A tyrosine in a loop of the transcriptional repressor NrdR lies cradled by several side chains of a nanobody, the binder varied here. All structures and effects on binding come from computation rather than laboratory measurement.

Target sequence: MQCPRCKHKNSKVLESRTTQEDHAIRRRRECLSCHFRFSTYEQVEILDLSVIKRDGRREPYYFEKLYNGIVKAFEKRPDTEKDIRRFAESIERDIHKKAKGGEVKSSEIGAIVIKRLKRKDPVAYLRFASVYLQFQDIKDFEEAINVFPNYKIQNKKTINN

Starting binder: QLQLVETGGGLVKPGGSLRLSCVVSGFTSNNYILAWVRQAPGKELEWVSSIVPSTGRIYYEDSVKGRFTISTDNAKNTLYLQMSSLKPEDTAVYYCARELLFFWDANGNDRHWGQGTQVTVSS

Predicted structure:
Amino acid sequence: MQCPRCKHKNSKVLESRTTQEDHAIRRRRECLSCHFRFSTYEQVEILDLSVIKRDGRREPYYFEKLYNGIVKAFEKRPDTEKDIRRFAESIERDIHKKAKGGEVKSSEIGAIVIKRLKRKDPVAYLRFASVYLQFQDIKDFEEAINVFPNYKIQNKKTINN
Amino acid sequence: QLQLVETGGGLVKPGGSLRLSCVVSGFTSNNYILAWVRQAPGKELEWVSSIVPSTGRIYYEDSVKGRFTISTDNAKNTLYLQMSSLKPEDTAVYYCARELLFFWDANGNDRHWGQGTQVTVSS
Repeated sequence: MQCPRCKHKNSKVLESRTTQEDHAIRRRRECLSCHFRFSTYEQVEILDLSVIKRDGRREPYYFEKLYNGIVKAFEKRPDTEKDIRRFAESIERDIHKKAKGGEVKSSEIGAIVIKRLKRKDPVAYLRFASVYLQFQDIKDFEEAINVFPNYKIQNKKTINN
Repeated sequence: QLQLVETGGGLVKPGGSLRLSCVVSGFTSNNYILAWVRQAPGKELEWVSSIVPSTGRIYYEDSVKGRFTISTDNAKNTLYLQMSSLKPEDTAVYYCARELLFFWDANGNDRHWGQGTQVTVSS
């Protein structure tokens, strides 16, 4: 493992911790040459999906993004953390099924999440929509509404202003 | 206020190495992704590598696997990209980016960018 500062090959491990849910090991290291301290993560490399953004850019699919969004939607709901994780994992399976050639559009993922939340818990659905629509301008808000086909707009003039 | 400052770019011969640094200031949350992206002349932005500090997961684009290493130093709020076995195809402006942990892309861009640092791999 090369030191990020001086490229020396050897470092000593000061601390190691497992990241239980992701089968990763976080290590704190100190370079034996320049004494620079840095962290490394060791994990099984599972790159099974890429996300295509609206502007055409590719980036990895992050389960953590999905899971955090679902956890927020279920905040103060009676579901347990275990139930929420299982639900997020079932949505992940739907995303994998939608993917073609290991790729999936970000808009397709959003549609899957919304569809599953509406069926699972309408309150969680509304929490998800309201929490993650905190944009700085009205144009962003309007586009988010258009992604949710069953969303009702009570005052279109106010939204367009 | 979130700020990202990249350093460490330069001119290097094919097969050489560089280490990029990104100092991140103004953080108030642990729910984010840190990433390196690059833009070659006349091309669109390309994702290179990411780290999710809350879980420790690390991701690499296929073309850089085994050559690039992403890491963090939390004491200095610094993200690193150690690049080795550099190729002319790696020539680009490299940007450090921070994304919030949502998957939702409604054209609201929560990604913050640094100014970029030029990496040139040439004979």

Numbering runs sequentially along each chain, without an antibody scheme. The tyrosine is target Tyr62, surrounded by binder Ile33, Ser50, Val52 and Tyr59. Each design makes replacements in the incumbent, the best binder so far.

The first design changes Ala106 to Leu in CDR3, the third binding loop, where alanine has no stable contact. The replacement is predicted to render the binder far more potent. Leucine rests against target Val131 and Tyr132, probably covering a hydrophobic helix surface beyond alanine's reach, and binder Asp105 gains contact with target Arg54. This design becomes the incumbent.

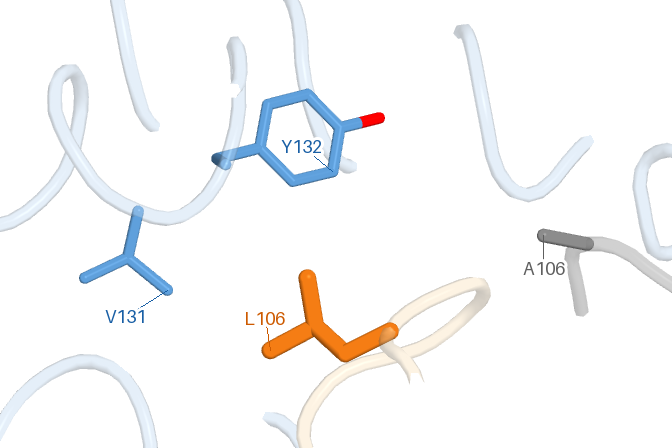
Ala106 to Leu, overlaid on the new pose, with the old side chain gray, the new one orange, and target Val131 and Tyr132 blue. In every panel, a dashed line is a polar contact in that particular model; the description keeps to bonds found in a majority of the models.

Next comes Leu101 to Gln, at a CDR3 position lying against target Glu64. By prediction, this may leave the binder less potent than the incumbent. Glutamine hydrogen-bonds to target Asn68 but loses the packing on Glu64. The new bonds presumably fail to repay that loss and the cost of shedding water.

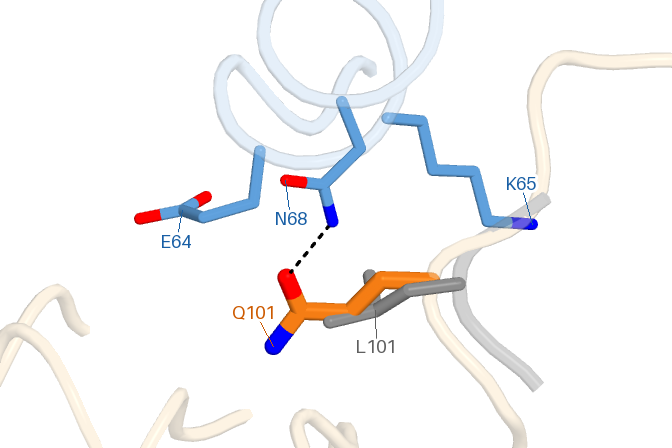
Leu101 to Gln beside target Glu64, Lys65 and Asn68.

The third design changes Phe102 to Met, Trp104 to Phe and Asp105 to Asn in CDR3. Phe102 grazes target Lys65, and Asp105 forms a salt bridge with target Arg54. Trp104 nestles among target residues including Val51, Tyr61, Leu66 and Ile109, and hydrogen-bonds to Glu59. The variant is expected to bind far less strongly. That hydrogen bond, the salt bridge and some packing disappear, and any of these losses could contribute.

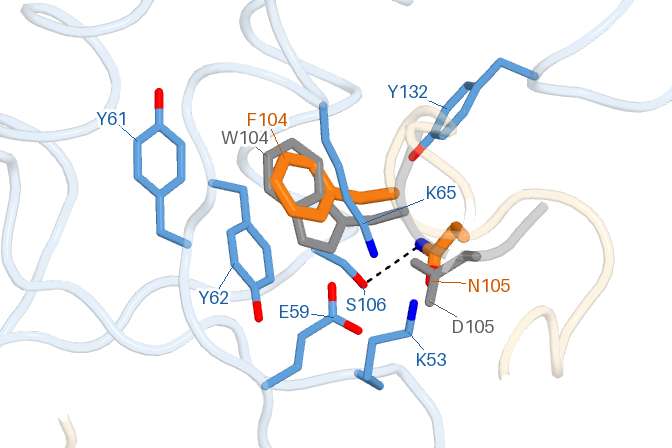
Trp104 to Phe and Asp105 to Asn near target Glu59, Tyr61, Lys65 and Ser106.

Phe103 to Glu replaces a CDR3 ring enclosed by target Leu66, Gly69, Ile109, Gly110, Val113, Phe128 and Tyr132. Calculations indicate that it strongly disfavors complex formation. Glutamate only brushes target Lys65, and the binder shifts, probably because burying a charge in this hydrophobic pocket is costly.

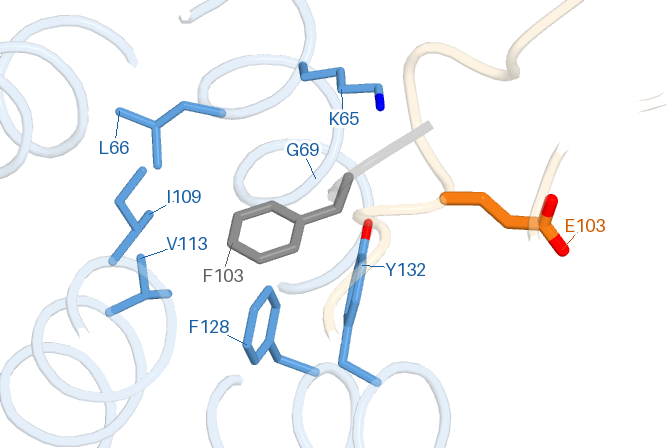
Phe103 to Glu with target Leu66, Ile109, Val113, Phe128 and Tyr132.

Phe103 to Asn exchanges the same pocket-filling ring for a neutral amide. The prediction is much looser binding than the incumbent's. Asparagine also loses the pocket contacts, and in the shifted pose binder Trp104 parts from target Val51, Glu59 and Tyr61. Charge alone thus seems an insufficient explanation, since both replacements remove hydrophobic bulk.

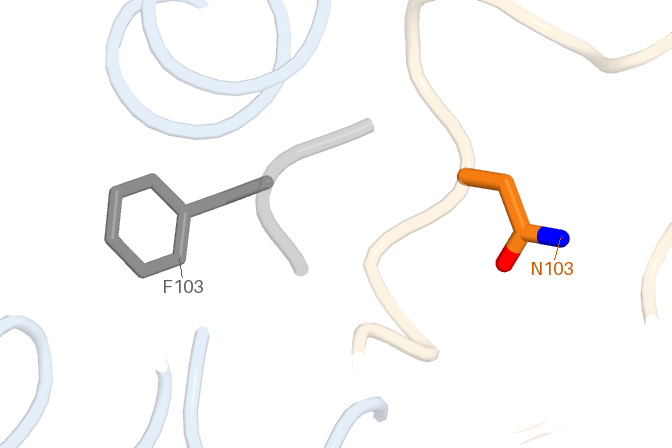
Phe103 to Asn, with the old binder overlaid on the new pose.

Leu101 to Tyr enlarges the side chain resting on target Glu64. This renders the binder far less potent in the model. Tyrosine touches target Glu64, Lys65 and Asn68, and its backbone hydrogen-bonds to Asn68. These added contacts do not explain the decline.

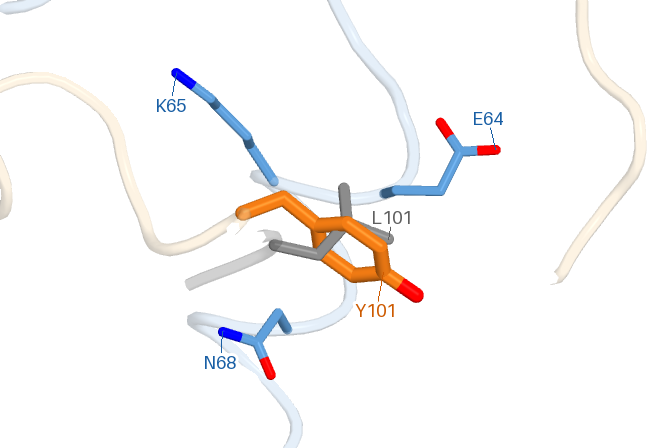
Leu101 to Tyr, overlaid on the new pose, beside target Glu64, Lys65 and Asn68.

Trp104 to Gln removes the indole that lies among target Val51, Tyr61 and Ile109 and bonds to Glu59. Relative to the incumbent, modelled potency falls steeply. Glutamine merely skims target Val131, the binder moves, and the salt bridge to target Arg54 breaks. The broad ring probably anchors the surrounding loop.

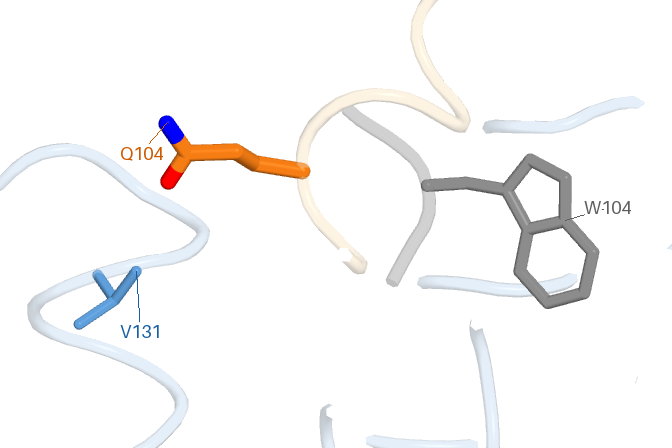
Trp104 to Gln, overlaid on the new pose, near target Val131.

The eighth design combines Asn31 to Leu in CDR1, Ser50 to Phe in CDR2 and Phe102 to Tyr. Ser50 hydrogen-bonds to target Tyr62, while Asn31 and Phe102 lightly touch target Asn68 and Lys65, respectively. The variant is predicted to bind far less strongly. It cannot be placed reliably on the target, so crowding of Tyr62 by the ring at binder position 50 is only a conjecture.

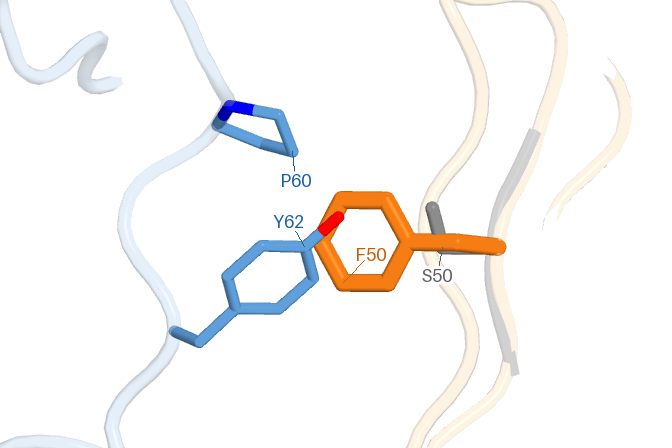
Ser50 to Phe, superimposed on the earlier pose, beside target Pro60 and Tyr62.

Another design changes Ser50 to Thr, Glu99 to Asp and Leu106 to Ile. Ser50 bonds to target Tyr62, Glu99 in CDR3 pairs with target Lys65, and Leu106 covers target Val131 and Tyr132. Calculations indicate that the combination greatly disfavors the complex. No dependable arrangement emerges. Each replacement preserves chemical class, which suggests that length or branching matters at one or more of these positions.

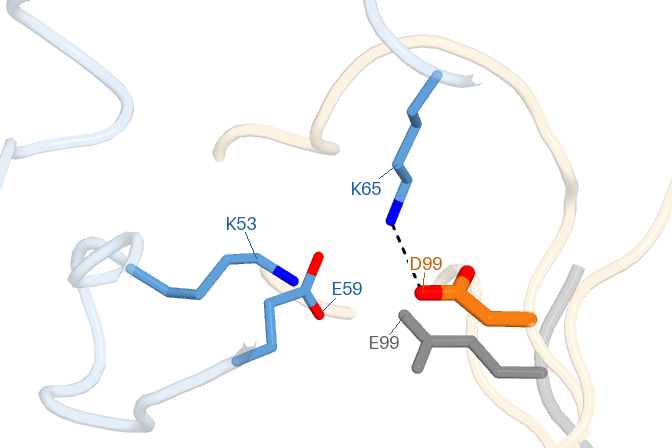
Glu99 to Asp near target Lys53, Glu59 and Lys65.

Phe102 to Arg alters a residue that scarcely reaches target Lys65. The forecast is tighter binding than the incumbent's. Arginine makes the same marginal contact, so contacts offer no explanation, though a charged group may suit this apparently exposed position better. Arg102 joins Leu106 in the incumbent.

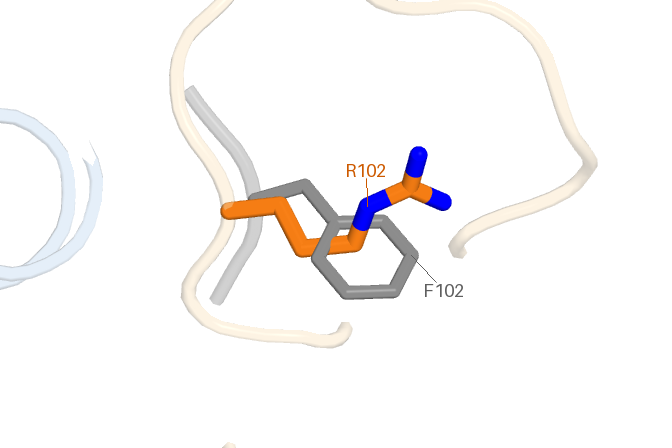
Phe102 to Arg, with no target residue near enough to draw.

The eleventh design changes Leu101 to Arg, Phe103 to Trp and Arg111 to Ser, all in CDR3. Leu101 contacts target Glu64 and Asn68, Phe103 fills the pocket, and Arg111 sits near the like charges of target Lys53 and Arg57. Together they are predicted to render the binder far less potent. Its placement is uncertain; tryptophan may overfill the pocket, but its effect is not isolated.

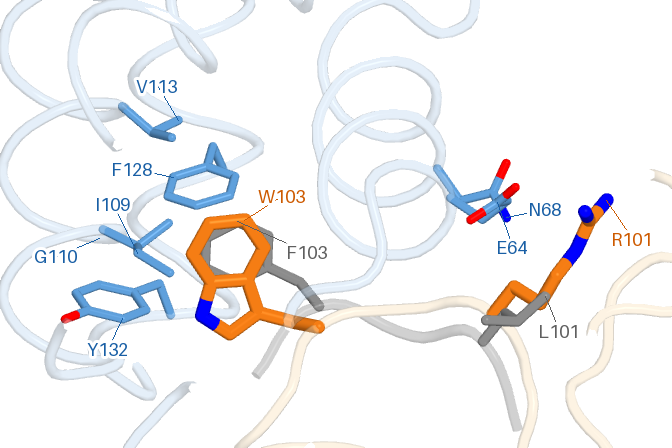
Phe103 to Trp and Leu101 to Arg with target Glu64, Asn68, Ile109 and Phe128.

Next are Thr55 to Asn in CDR2, Leu101 to Pro and Arg102 to Phe. Thr55 and Leu101 both touch target Glu64, Leu101's backbone bonds to target Asn68, and Arg102 grazes target Lys65. The model suggests a binder far less potent than the incumbent. It yields no trustworthy pose. Reverting position 102 undoes a favorable change, and proline may also distort the loop.

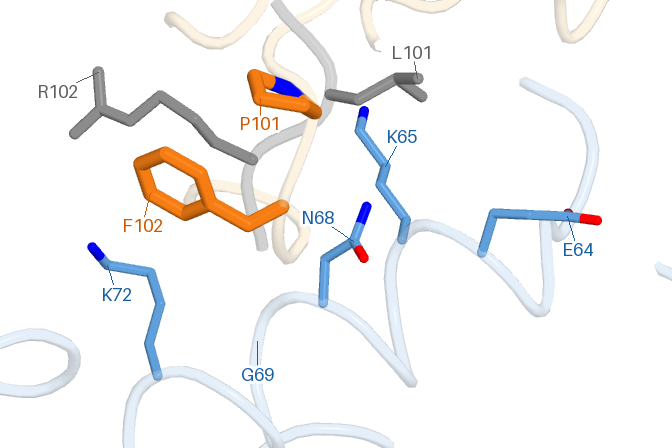
Leu101 to Pro and Arg102 to Phe near target Glu64, Lys65 and Asn68.

The thirteenth design changes Leu101 to Tyr beside target Glu64, Arg102 to Lys near target Lys65, and Asp105 to Tyr, where aspartate bonds to target Arg54 and Ser106. The variant is expected to bind much less strongly. Tyr105 trades those polar bonds for packing on target Tyr132, Tyr101 touches target Glu64 and Asn68, and Lys102 stays peripheral. The lost salt bridge may matter, but Tyr101 is unfavorable even alone.

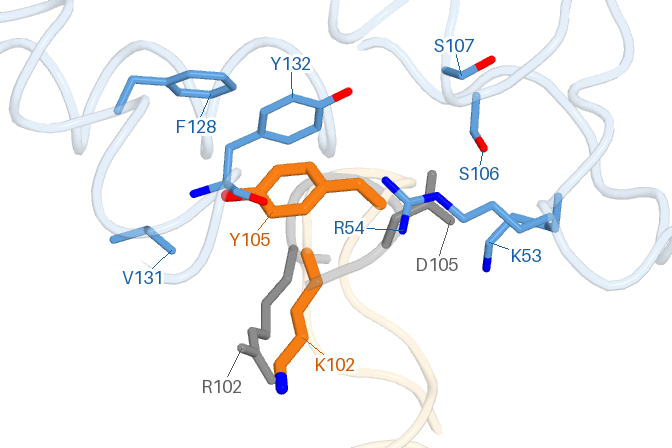
Asp105 to Tyr and Arg102 to Lys with target Arg54, Ser106 and Tyr132.

Thr55 to Asn now accompanies Trp104 to Tyr and, also in CDR3, Asn107 to Thr. The original residues hydrogen-bond to target Glu64, Glu59 and Gln134, respectively. Calculations indicate that the set disfavors complex formation. Asn55 keeps its bond, while Thr107 has no lasting contact. Tyr104 retains some packing and bonds to the backbone of target Tyr62 instead of Glu59, so it may be a partial substitute for tryptophan.

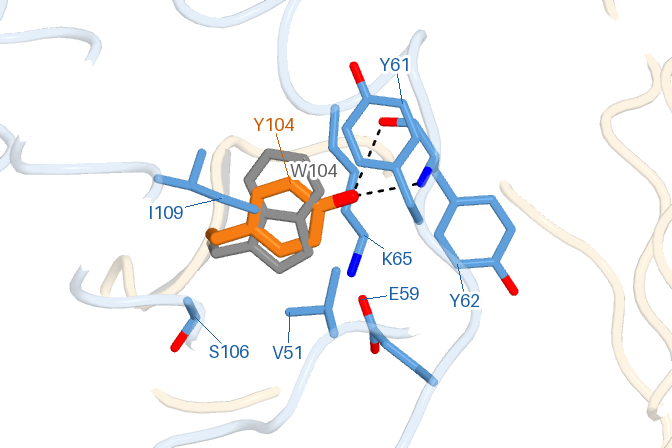
Trp104 to Tyr among target Val51, Glu59, Tyr61, Tyr62 and Ile109.

The fifteenth design changes Pro53 to Leu in CDR2, Asn107 to Pro and Arg111 to Glu. Pro53 has no stable contact, Asn107 bonds to target Gln134, and Arg111 faces target Lys53 and Arg57. The prediction is tighter binding than the incumbent's. Glu111 forms a salt bridge with target Arg57, Pro107 rests on Gln134, and Leu53 remains unengaged. Turning repulsion into attraction is a plausible cause, although no variant separates the three replacements. All pass into the incumbent.

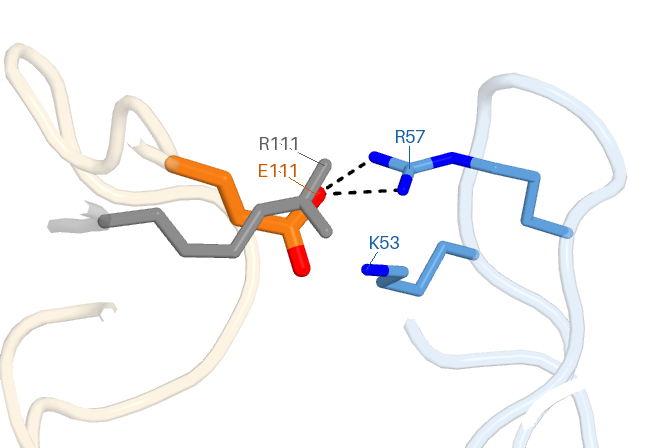
Arg111 to Glu beside target Lys53 and Arg57.

The next design changes Leu101 to Gln, Arg102 to Trp and Phe103 to Ile. Leu101 now lies against target Glu64 and Lys65, Arg102 skims target Lys65 and Asn68, and Phe103 occupies its pocket. The replacements are predicted to render the binder far less potent. The pose moves: Trp102 meets target Asn68, Lys72 and Val131, while Gln101 and Ile103 hardly reach the target. The loss of pocket contacts at position 103 probably contributes.

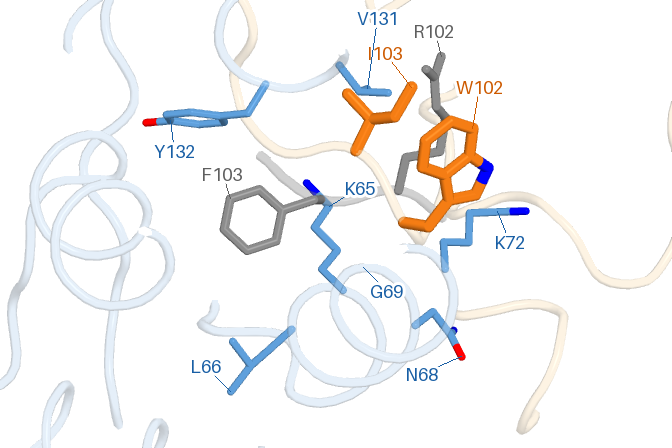
Phe103 to Ile and Arg102 to Trp near target Leu66, Asn68, Lys72 and Val131.

The fifteenth design is the best overall, with a confidently modelled interface and far stronger predicted binding than the start. It differs by Leu53, Arg102, Leu106, Pro107 and Glu111.

Final binder: QLQLVETGGGLVKPGGSLRLSCVVSGFTSNNYILAWVRQAPGKELEWVSSIVLSTGRIYYEDSVKGRFTISTDNAKNTLYLQMSSLKPEDTAVYYCARELLRFWDLPGNDEHWGQGTQVTVSS

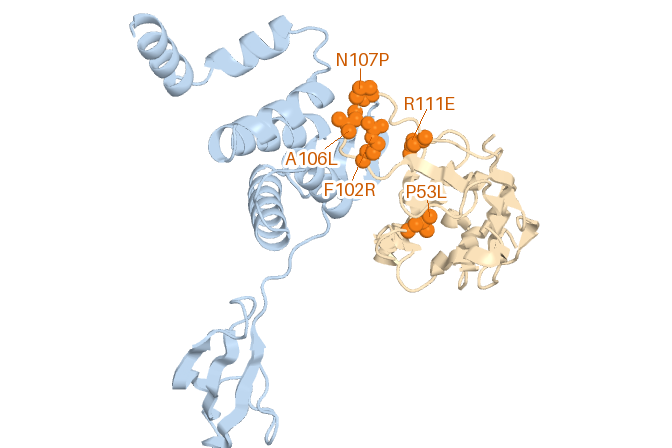
The final complex, with the target pale blue, the binder pale orange and side chains that differ from the start as orange spheres.

The predictions favor a binder anchored by CDR3. Phe103 fills the hydrophobic pocket between target helices, Trp104 combines broad packing with a hydrogen bond to target Glu59, and Leu106 covers target Val131 and Tyr132. Around this core, acidic binder residues at 99, 105 and 111 pair with target Lys65, Arg54 and Arg57, and the small Ser50 bonds to target Tyr62, though these positions are varied only in combinations. Leucine is preferred at binder position 101 and arginine at 102. The predictions argue against small polar residues at 103 or 104, and against glutamine or tyrosine at 101 even when they add contacts.